# Sequence variants of a minibinder against a Bacillus RpiR family helix-turn-helix domain

The target is the helix-turn-helix domain of an RpiR family protein from Bacillus.

Target sequence: MKSLYRILELEKDEISSSEKLILLTIAIYSDNKFIPFSITELENYSNLSRATVTRLVKQLEEKGFIEVQRNGTATNSYKVTL

Starting binder sequence: MTPEEMDRTAAELAQSAKDDGDTELANGYLLFRVQLALKVGDTEKARENFDEYKAYAEENGLERGAAVPEAAKTFARAIAQ

Computed backbone of the complex, before any changes:
């Protein structure tokens, strides 16, 4: 719940509405720990295309809003760092 | 911020996306409202929001293959509890 509140308070000049949706999607299933989330799952729960999701995840990581744990053949894990 | 305030903010974000003509993003925020209602245990609100999400998707021809079916499965699972 704390992460959801913090994400919703972010202003448009900090993240776009699409970036915010990706953060919210991860945060609603996360409890401030790494949670595995396939790209397909992010597409399904955000209702955004794969190309869009891939781009936004990179942007959020670059901005420091998420940490991504890449595990070779395993599904990536995400943690919201707000 | 209360769950009600979070839901209202999400509804405003959905409306802003609709105003911009971004029906996919708008529907994404409508789906988030379903997920939020389920997270807080308000199953009646979750059902209302799911009906809105589904109607919007149908009205706008939003065919994401598995996206709508997966949301329906998530909702059905939560209601069965």
């Amino acid at each position: 719940m704390k992460s959801l509140y913090r994400i919703l308070e972010l202003e448009k000049d900090e993240i776009s509405s699409s970036e915010k949706l990706i953060l919210l999607t991860i945060a609603i299933y996360s409890d401030n720990k790494f949670i595995p989330f396939s790209i397909t799952e992010l597409e399904n729960y955000s209702n955004l295309s794969r190309a869009t999701v891939t781009r936004l995840v990179k942007q959020l990581e670059e901005k420091g809003f998420i940490e991504v744990q890449r595990n070779g053949t395993a599904t990536n894990s995400y943690k919201v760092t707000l | 911020m209360t769950p009600e305030e979070m839901d209202r903010t999400a509804a405003e974000l959905a409306q802003s996306a609709k105003d911009d003509g971004d029906t996919e993003l708008a529907n994404g925020y409508l789906l988030f409202r379903v997920q939020l209602a389920l997270k807080v245990g308000d199953t009646e609100k979750a059902r209302e929001n799911f009906d809105e999400y589904k109607a919007y998707a149908e009205e706008n021809g939003l065919e994401r293959g598995a996206a709508v079916p997966e949301a329906a499965k998530t909702f059905a699972r939560a209601i069965a509890q």

All structures and binding effects here are computed, and confirming them would take experiments.

## N27L and T74I

Q: Is the N27L, T74I variant predicted to bind more tightly than its parent sequence, the starting binder?

A: Yes, more tightly. In binder helix 2, N27 only grazes target N47, whereas L27 rests against it. In helix 4, T74I trades a hydrogen bond to target Y45 for nonpolar contact. Binder E24 also gains contacts with target L48 and S49, and binder Y53 a hydrogen bond to target N47. Closer packing may explain the gain, though neither replacement is tested alone. This variant becomes the parent sequence.

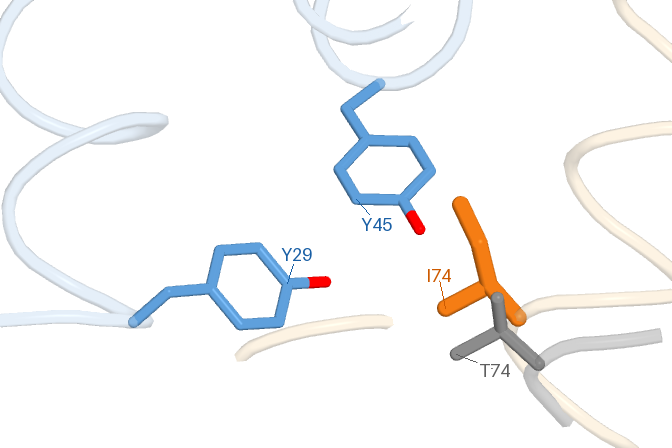
T74I beside target Y29 and Y45, with the old side chain in gray, the new one in orange and target residues in blue. In every panel, a dashed line is a polar contact in that particular model; some don't hold up in repeat predictions, and the text doesn't count them.

## M1F and G28Y

Q: How does predicted binding shift, if at all, with M1F and G28Y?

A: It shifts sharply downward. In the parent sequence, binder M1 lies against target Y5, and G28 in helix 2 sits just within reach of target L21, S46 and N47. The variant cannot be placed reliably on the target. A tyrosine probably overfills the space left by glycine, though M1F may contribute.

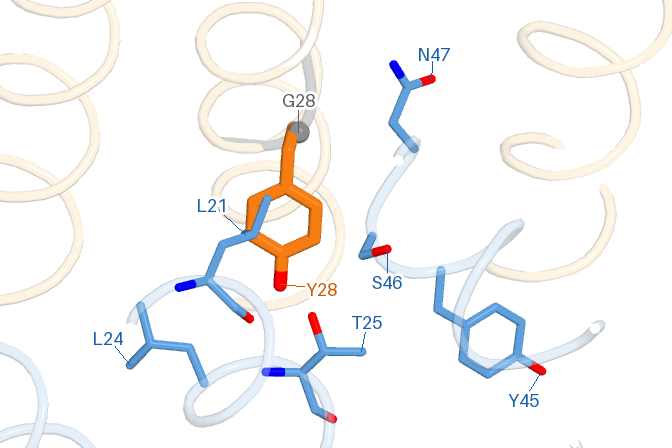
G28Y overlaid on the parent pose, near target L21, S46 and N47.

## L31W

Q: How would L31W change the modelled interaction with the target?

A: It would weaken it. Either side chain at this helix 2 position meets target Y45, but with tryptophan, binder E24 loses its contacts with target L48 and S49. The larger ring may nudge the helix away from that target loop.

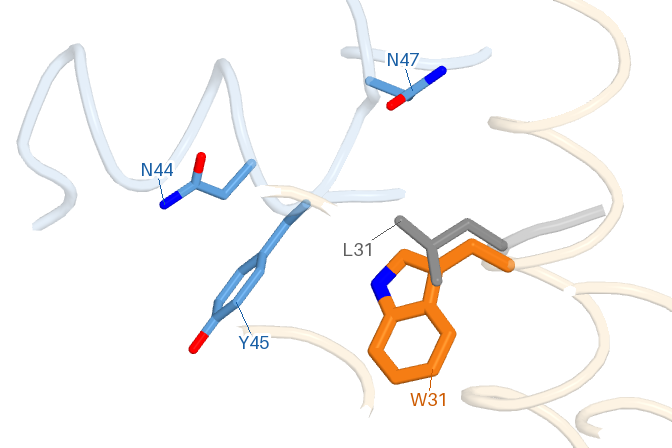
L31W beside target N44, Y45 and N47.

## F32R

Q: Would ordering F32R be expected to give me a better binder than I have now?

A: No, a far worse one. F32, in binder helix 2, nestles against target L4, L24 and I28. With arginine, no dependable pose emerges, probably because this hydrophobic patch offers nothing to offset a buried charge.

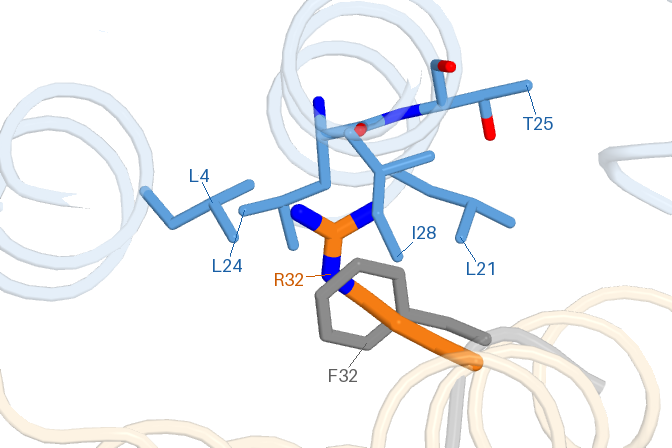
F32R overlaid on the parent pose, among target L4, L24 and I28.

## Y29R

Q: How would you describe the predicted impact of the binder replacement Y29R?

A: Strongly negative, most likely. Binder Y29, in helix 2, lies against target S17 and L21 and hydrogen bonds to their backbone. The arginine variant has no convincing placement, suggesting that a flexible, charged chain cannot stand in for the ring.

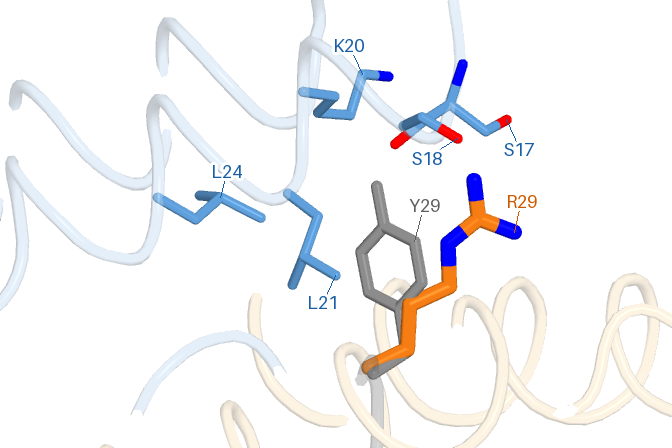
Y29R overlaid on the parent pose, near target S17, K20 and L21.

## Y29F

Q: Is computed binding better after Y29F in the binder, or not?

A: Not better; about unchanged. Phenylalanine gives up the hydrogen bonds but still presses against target S17 and L21. The ring therefore seems to matter more than the hydroxyl. With no clear gain, the parent sequence keeps tyrosine.

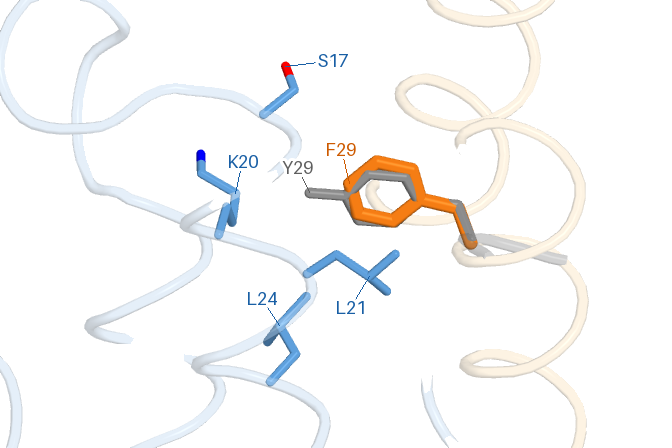
Y29F beside target S17, K20, L21 and L24.

## A71G

Q: Is the A71G variant predicted to hold the target more tightly than the parent sequence does?

A: No, about as tightly. Neither residue at this helix 4 position makes lasting contact with the target. Glycine can destabilize a helix, but no clear cost appears here. A71 stays.

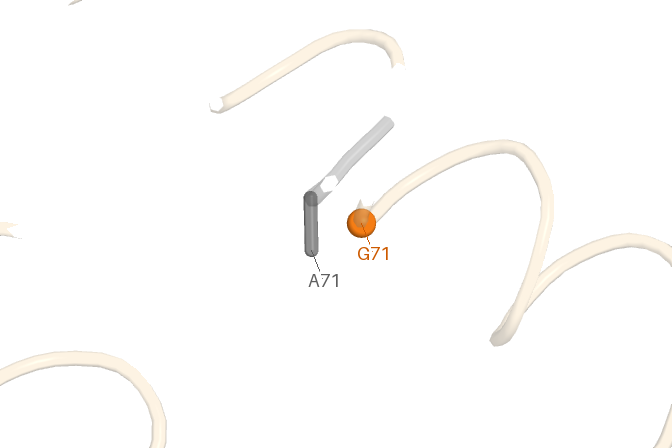
A71G, with no target residue close enough to be drawn.

## E24M and L36A

Q: Can you tell me how modelled binding shifts with E24M and L36A, both in helix 2?

A: It hardly shifts. Binder M24 gives up the glutamate's contacts with target L48 and S49, but leans on target N47 and keeps the hydrogen bond to it, which uses the binder's backbone. Position 36 only skims the target as leucine or alanine. Binder F75 gains contact with target Y45, while binder K39 loses target M1. These exchanges may balance out, and neither replacement is kept.

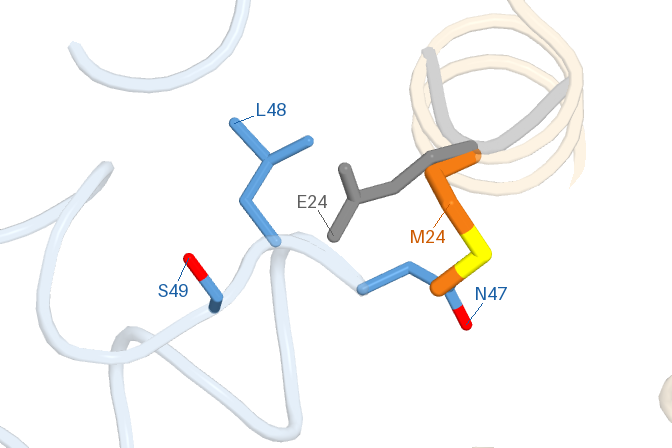
E24M beside target N47, L48 and S49.

## Q35M

Q: What would Q35M do to the predicted interaction?

A: It would weaken it. Q35, in binder helix 2, touches target Y29 and hydrogen bonds both to that residue and to the backbone of target Y45. Methionine preserves only the packing, and binder E24 also lets go of target L48 and S49. The site appears to reward a polar amide over a nonpolar chain of similar length.

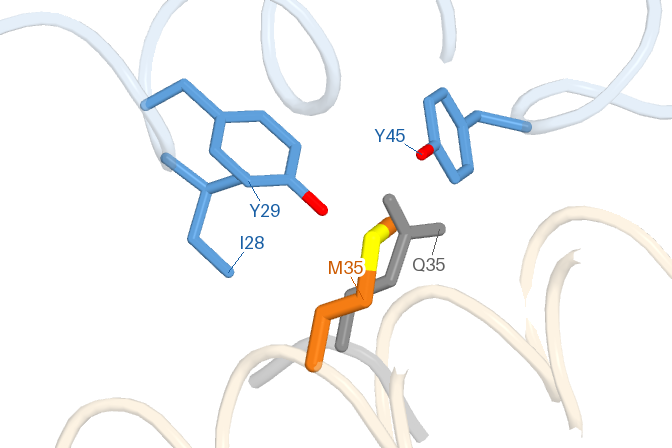
Q35M beside target I28, Y29 and Y45.

## E24L and G28K

Q: Going by the predictions, would ordering E24L with G28K give me a better binder?

A: No, a much worse binder. In the parent sequence, E24 lies along target N47, L48 and S49, with binder G28 a helical turn away. The variant finds no trustworthy pose. Since position 24 accepts methionine in another pairing, crowding by the lysine is the likelier cause, although this variant does not isolate it.

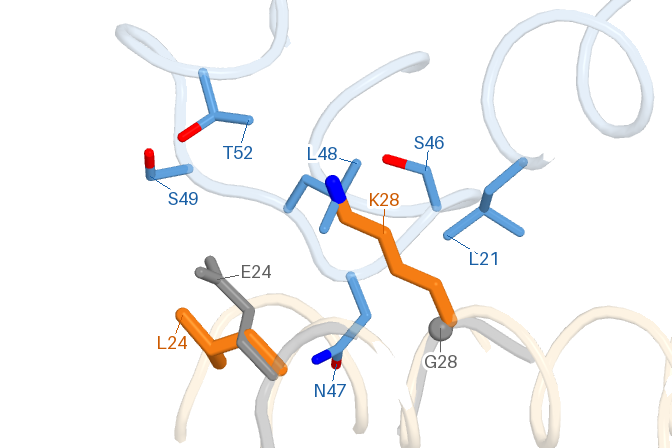
E24L and G28K overlaid on the parent pose, near target L21, S46, N47, L48 and S49.

## Y29K

Q: What impact is the binder replacement Y29K expected to have on binding?

A: A very negative one, most likely. The ring that covers target S17 and L21 is gone, and the binder's position becomes uncertain. Lysine fares like arginine, which suggests that a long chain with a charged tip is a poor substitute for a flat aromatic surface.

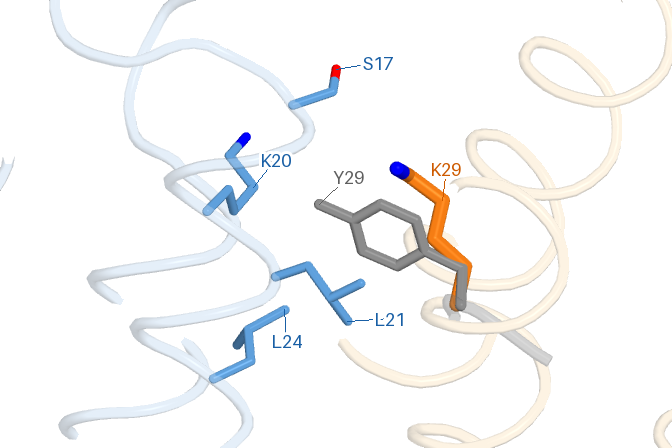
Y29K overlaid on the parent pose, near target S17, K20, L21 and L24.

## F32D

Q: Is predicted binding better after F32D, or not?

A: It is far worse, and no reliable complex is modelled. Aspartate is probably too short and too polar to cover target L4, L24 and I28 as phenylalanine does. Charges of both signs fare badly here, pointing to a need for hydrophobic bulk.

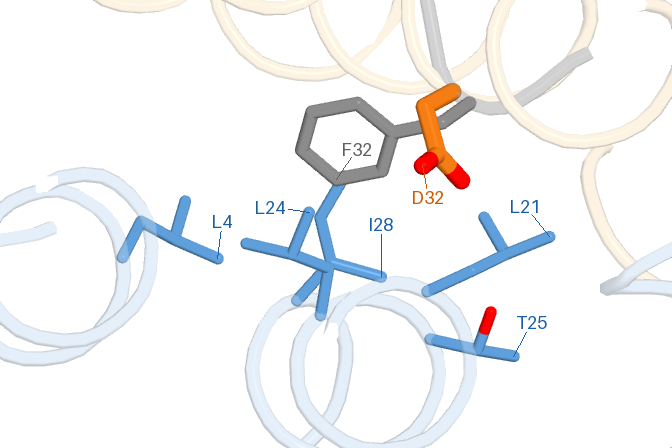
F32D overlaid on the parent pose, among target L4, L24 and I28.

## Y29I and Q35Y

Q: Does the Y29I, Q35Y variant bind more tightly than the parent sequence in the predictions?

A: No, far less tightly. Binder I29 merely brushes target L21 and L24, while Y35 lies against target N44 and Y45 without the glutamine's hydrogen bonds. The pose moves, separating M6 and T9 in binder helix 1 from target M1, L4 and L8. Either replacement, or both, could drive that movement.

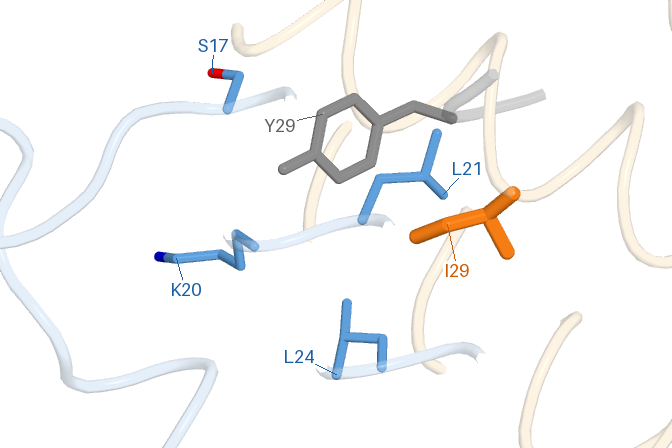
Y29I beside target S17, K20, L21 and L24.

## K39I and I74N

Q: Which way, if any, does computed binding move with K39I and I74N?

A: It stays about level. Binder I39, in helix 2, still touches target I28 but loses the hydrogen bond to its backbone, and swaps target M1 for target Y29. Binder N74 loses steady contact with target Y45.

Elsewhere, binder R64 reaches target N47 and L48, and binder V68 meets target Y45. These gains may offset the losses, which include binder E24's bond to target N47 and binder E70's contact with target N44. The parent sequence is retained.

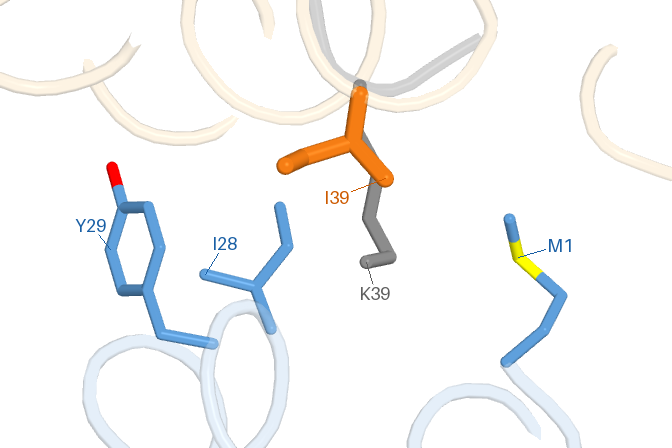
K39I beside target M1, I28 and Y29.

## G28Y and L31V

Q: How would G28Y with L31V alter the modelled interaction?

A: It would weaken it greatly, leaving no credible pose. Valine shortens the side chain that meets target Y45, while tyrosine adds bulk facing target L21, S46 and N47. Each variant that enlarges binder G28 has this result, which suggests crowding, but each also carries a second replacement.

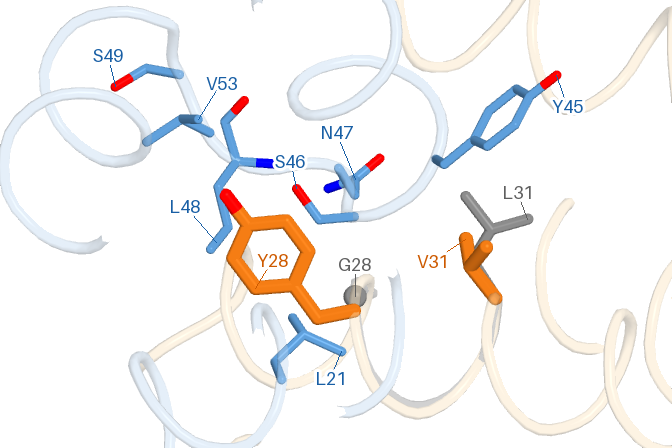
G28Y and L31V overlaid on the parent pose, near target L21, Y45, S46 and N47.

## A67S

Q: If I order A67S, should I expect a better binder than I have now?

A: Yes, a better binder is predicted. In helix 4, A67 scarcely reaches target N47, whereas serine settles against it, and binder F75 gains contact with target Y45. A small polar side chain plausibly suits this asparagine-bearing edge of the target. This variant becomes the parent sequence.

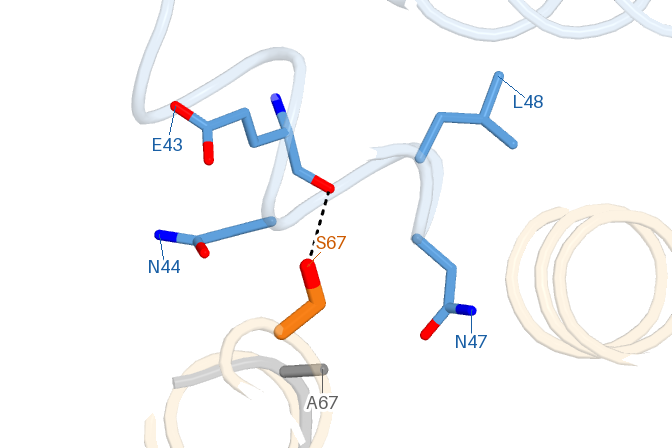
A67S beside target E43, N44, N47 and L48.

## F50L

Q: How would you describe the computed effect of F50L on binding?

A: Positive, most likely. Position 50, in binder helix 3, has no persistent target contact before or after, so direct contacts do not explain the gain. Binder S67 moves from target N47 to N44, perhaps reflecting repacking within the binder. F50L is carried into the parent sequence.

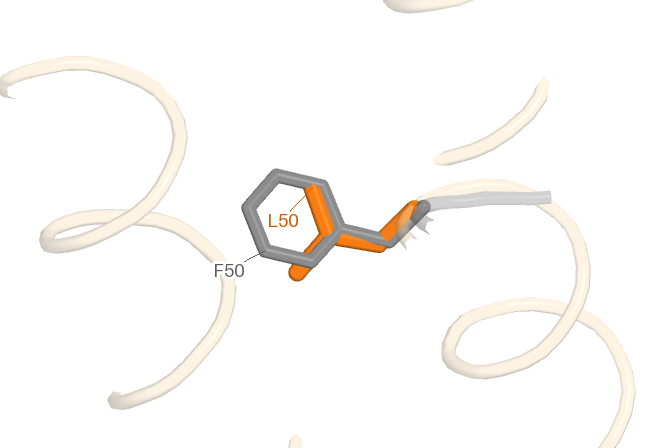
F50L, with no target residue near enough to be drawn.

## M1V and L31F

Q: Is modelled binding better after M1V and L31F, or not?

A: No, it is much worse. Binder V1 still touches target Y5, F31 still meets target Y45, and binder M6 gains target Y5. However, hydrogen bonds vanish from binder E24 and Y53 to target N47, and from binder Q35 to the backbone of target Y45. As with L31W, a ring at position 31 may pry neighboring contacts apart, though a role for M1V cannot be excluded.

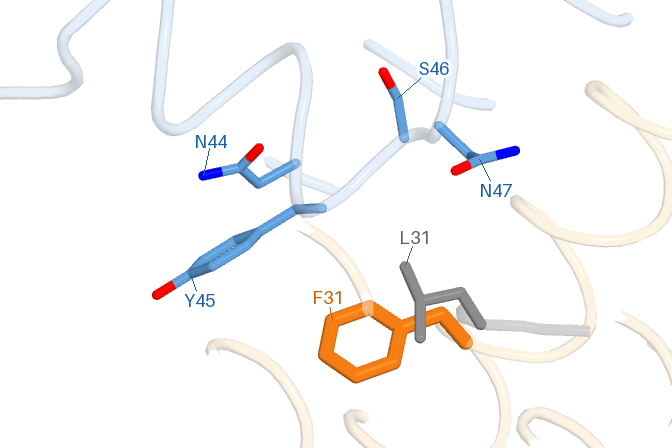
L31F beside target N44, Y45, S46 and N47.

## Y53L and E70S

Q: Is the Y53L, E70S variant expected to bind more tightly than the parent sequence?

A: No, less tightly. Y53, in binder helix 3, touches and hydrogen bonds to target N47, while leucine makes no steady contact. In helix 4, S70 stays against target N44 and adds a hydrogen bond to its backbone.

Binder L36 and V40 gain target I28 and M1, respectively, but binder L27 loses target N47, and binder S67 and I74 lose target N44. Removing the tyrosine may outweigh the gains, though the replacements are not tested separately. Neither is kept.

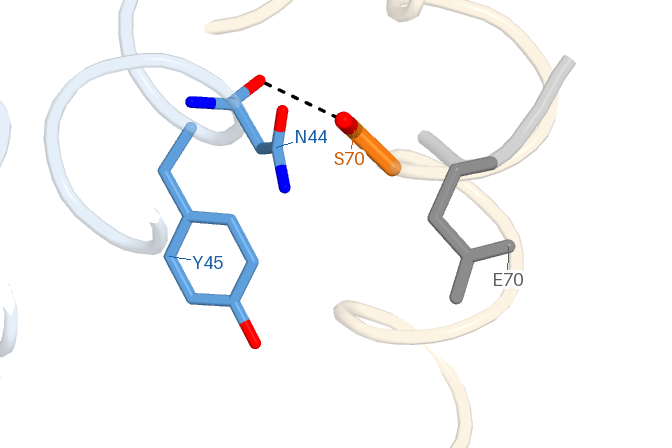
E70S beside target N44 and Y45, with the parent binder overlaid on the new pose.

## What this target wants from a binder

The best design overall carries N27L, F50L, A67S and T74I. It is predicted to bind far better than the starting binder, with a confidently modelled interface.

Final binder sequence: MTPEEMDRTAAELAQSAKDDGDTELALGYLLFRVQLALKVGDTEKARENLDEYKAYAEENGLERGASVPEAAKIFARAIAQ

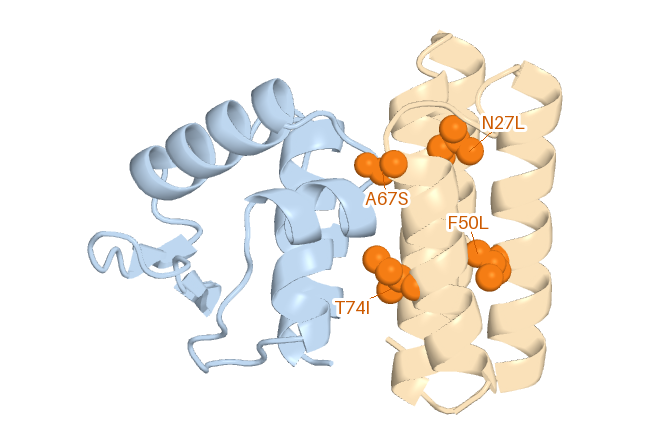
The whole final complex, with the target in pale blue, the binder in pale orange and side chains that differ from the start as orange spheres.

The predictions favor an interface built around binder helix 2. They prefer a large hydrophobic side chain, F32, against target L4, L24 and I28, and an aromatic ring at position 29, either tyrosine or phenylalanine, against target S17 and L21. Leucine suits position 31 beside target Y45, glutamine at 35 supplies hydrogen bonds to target Y29 and Y45, and glycine is the safest choice at 28. In helix 1, binder M6 and T9 cover the target's N-terminal region, though no variant replaces them.

Around target N44, Y45 and N47, the predictions favor a mix of packing and hydrogen bonds: nonpolar L27 and I74 in the binder, introduced together, alongside Y53 and a small polar S67, which in the final design hydrogen bonds to target N44. Leucine is preferred at binder position 50, away from the interface. Binder positions 24, 36, 39, 71 and 74 show some tolerance, mostly in paired replacements.

The predictions argue against charged side chains at binder positions 29 and 32, and against losing the amide at 35. With less certainty, because paired replacements supply most of the evidence, they also disfavor bulk at 28, aromatic rings at 31 and the removal of Y53.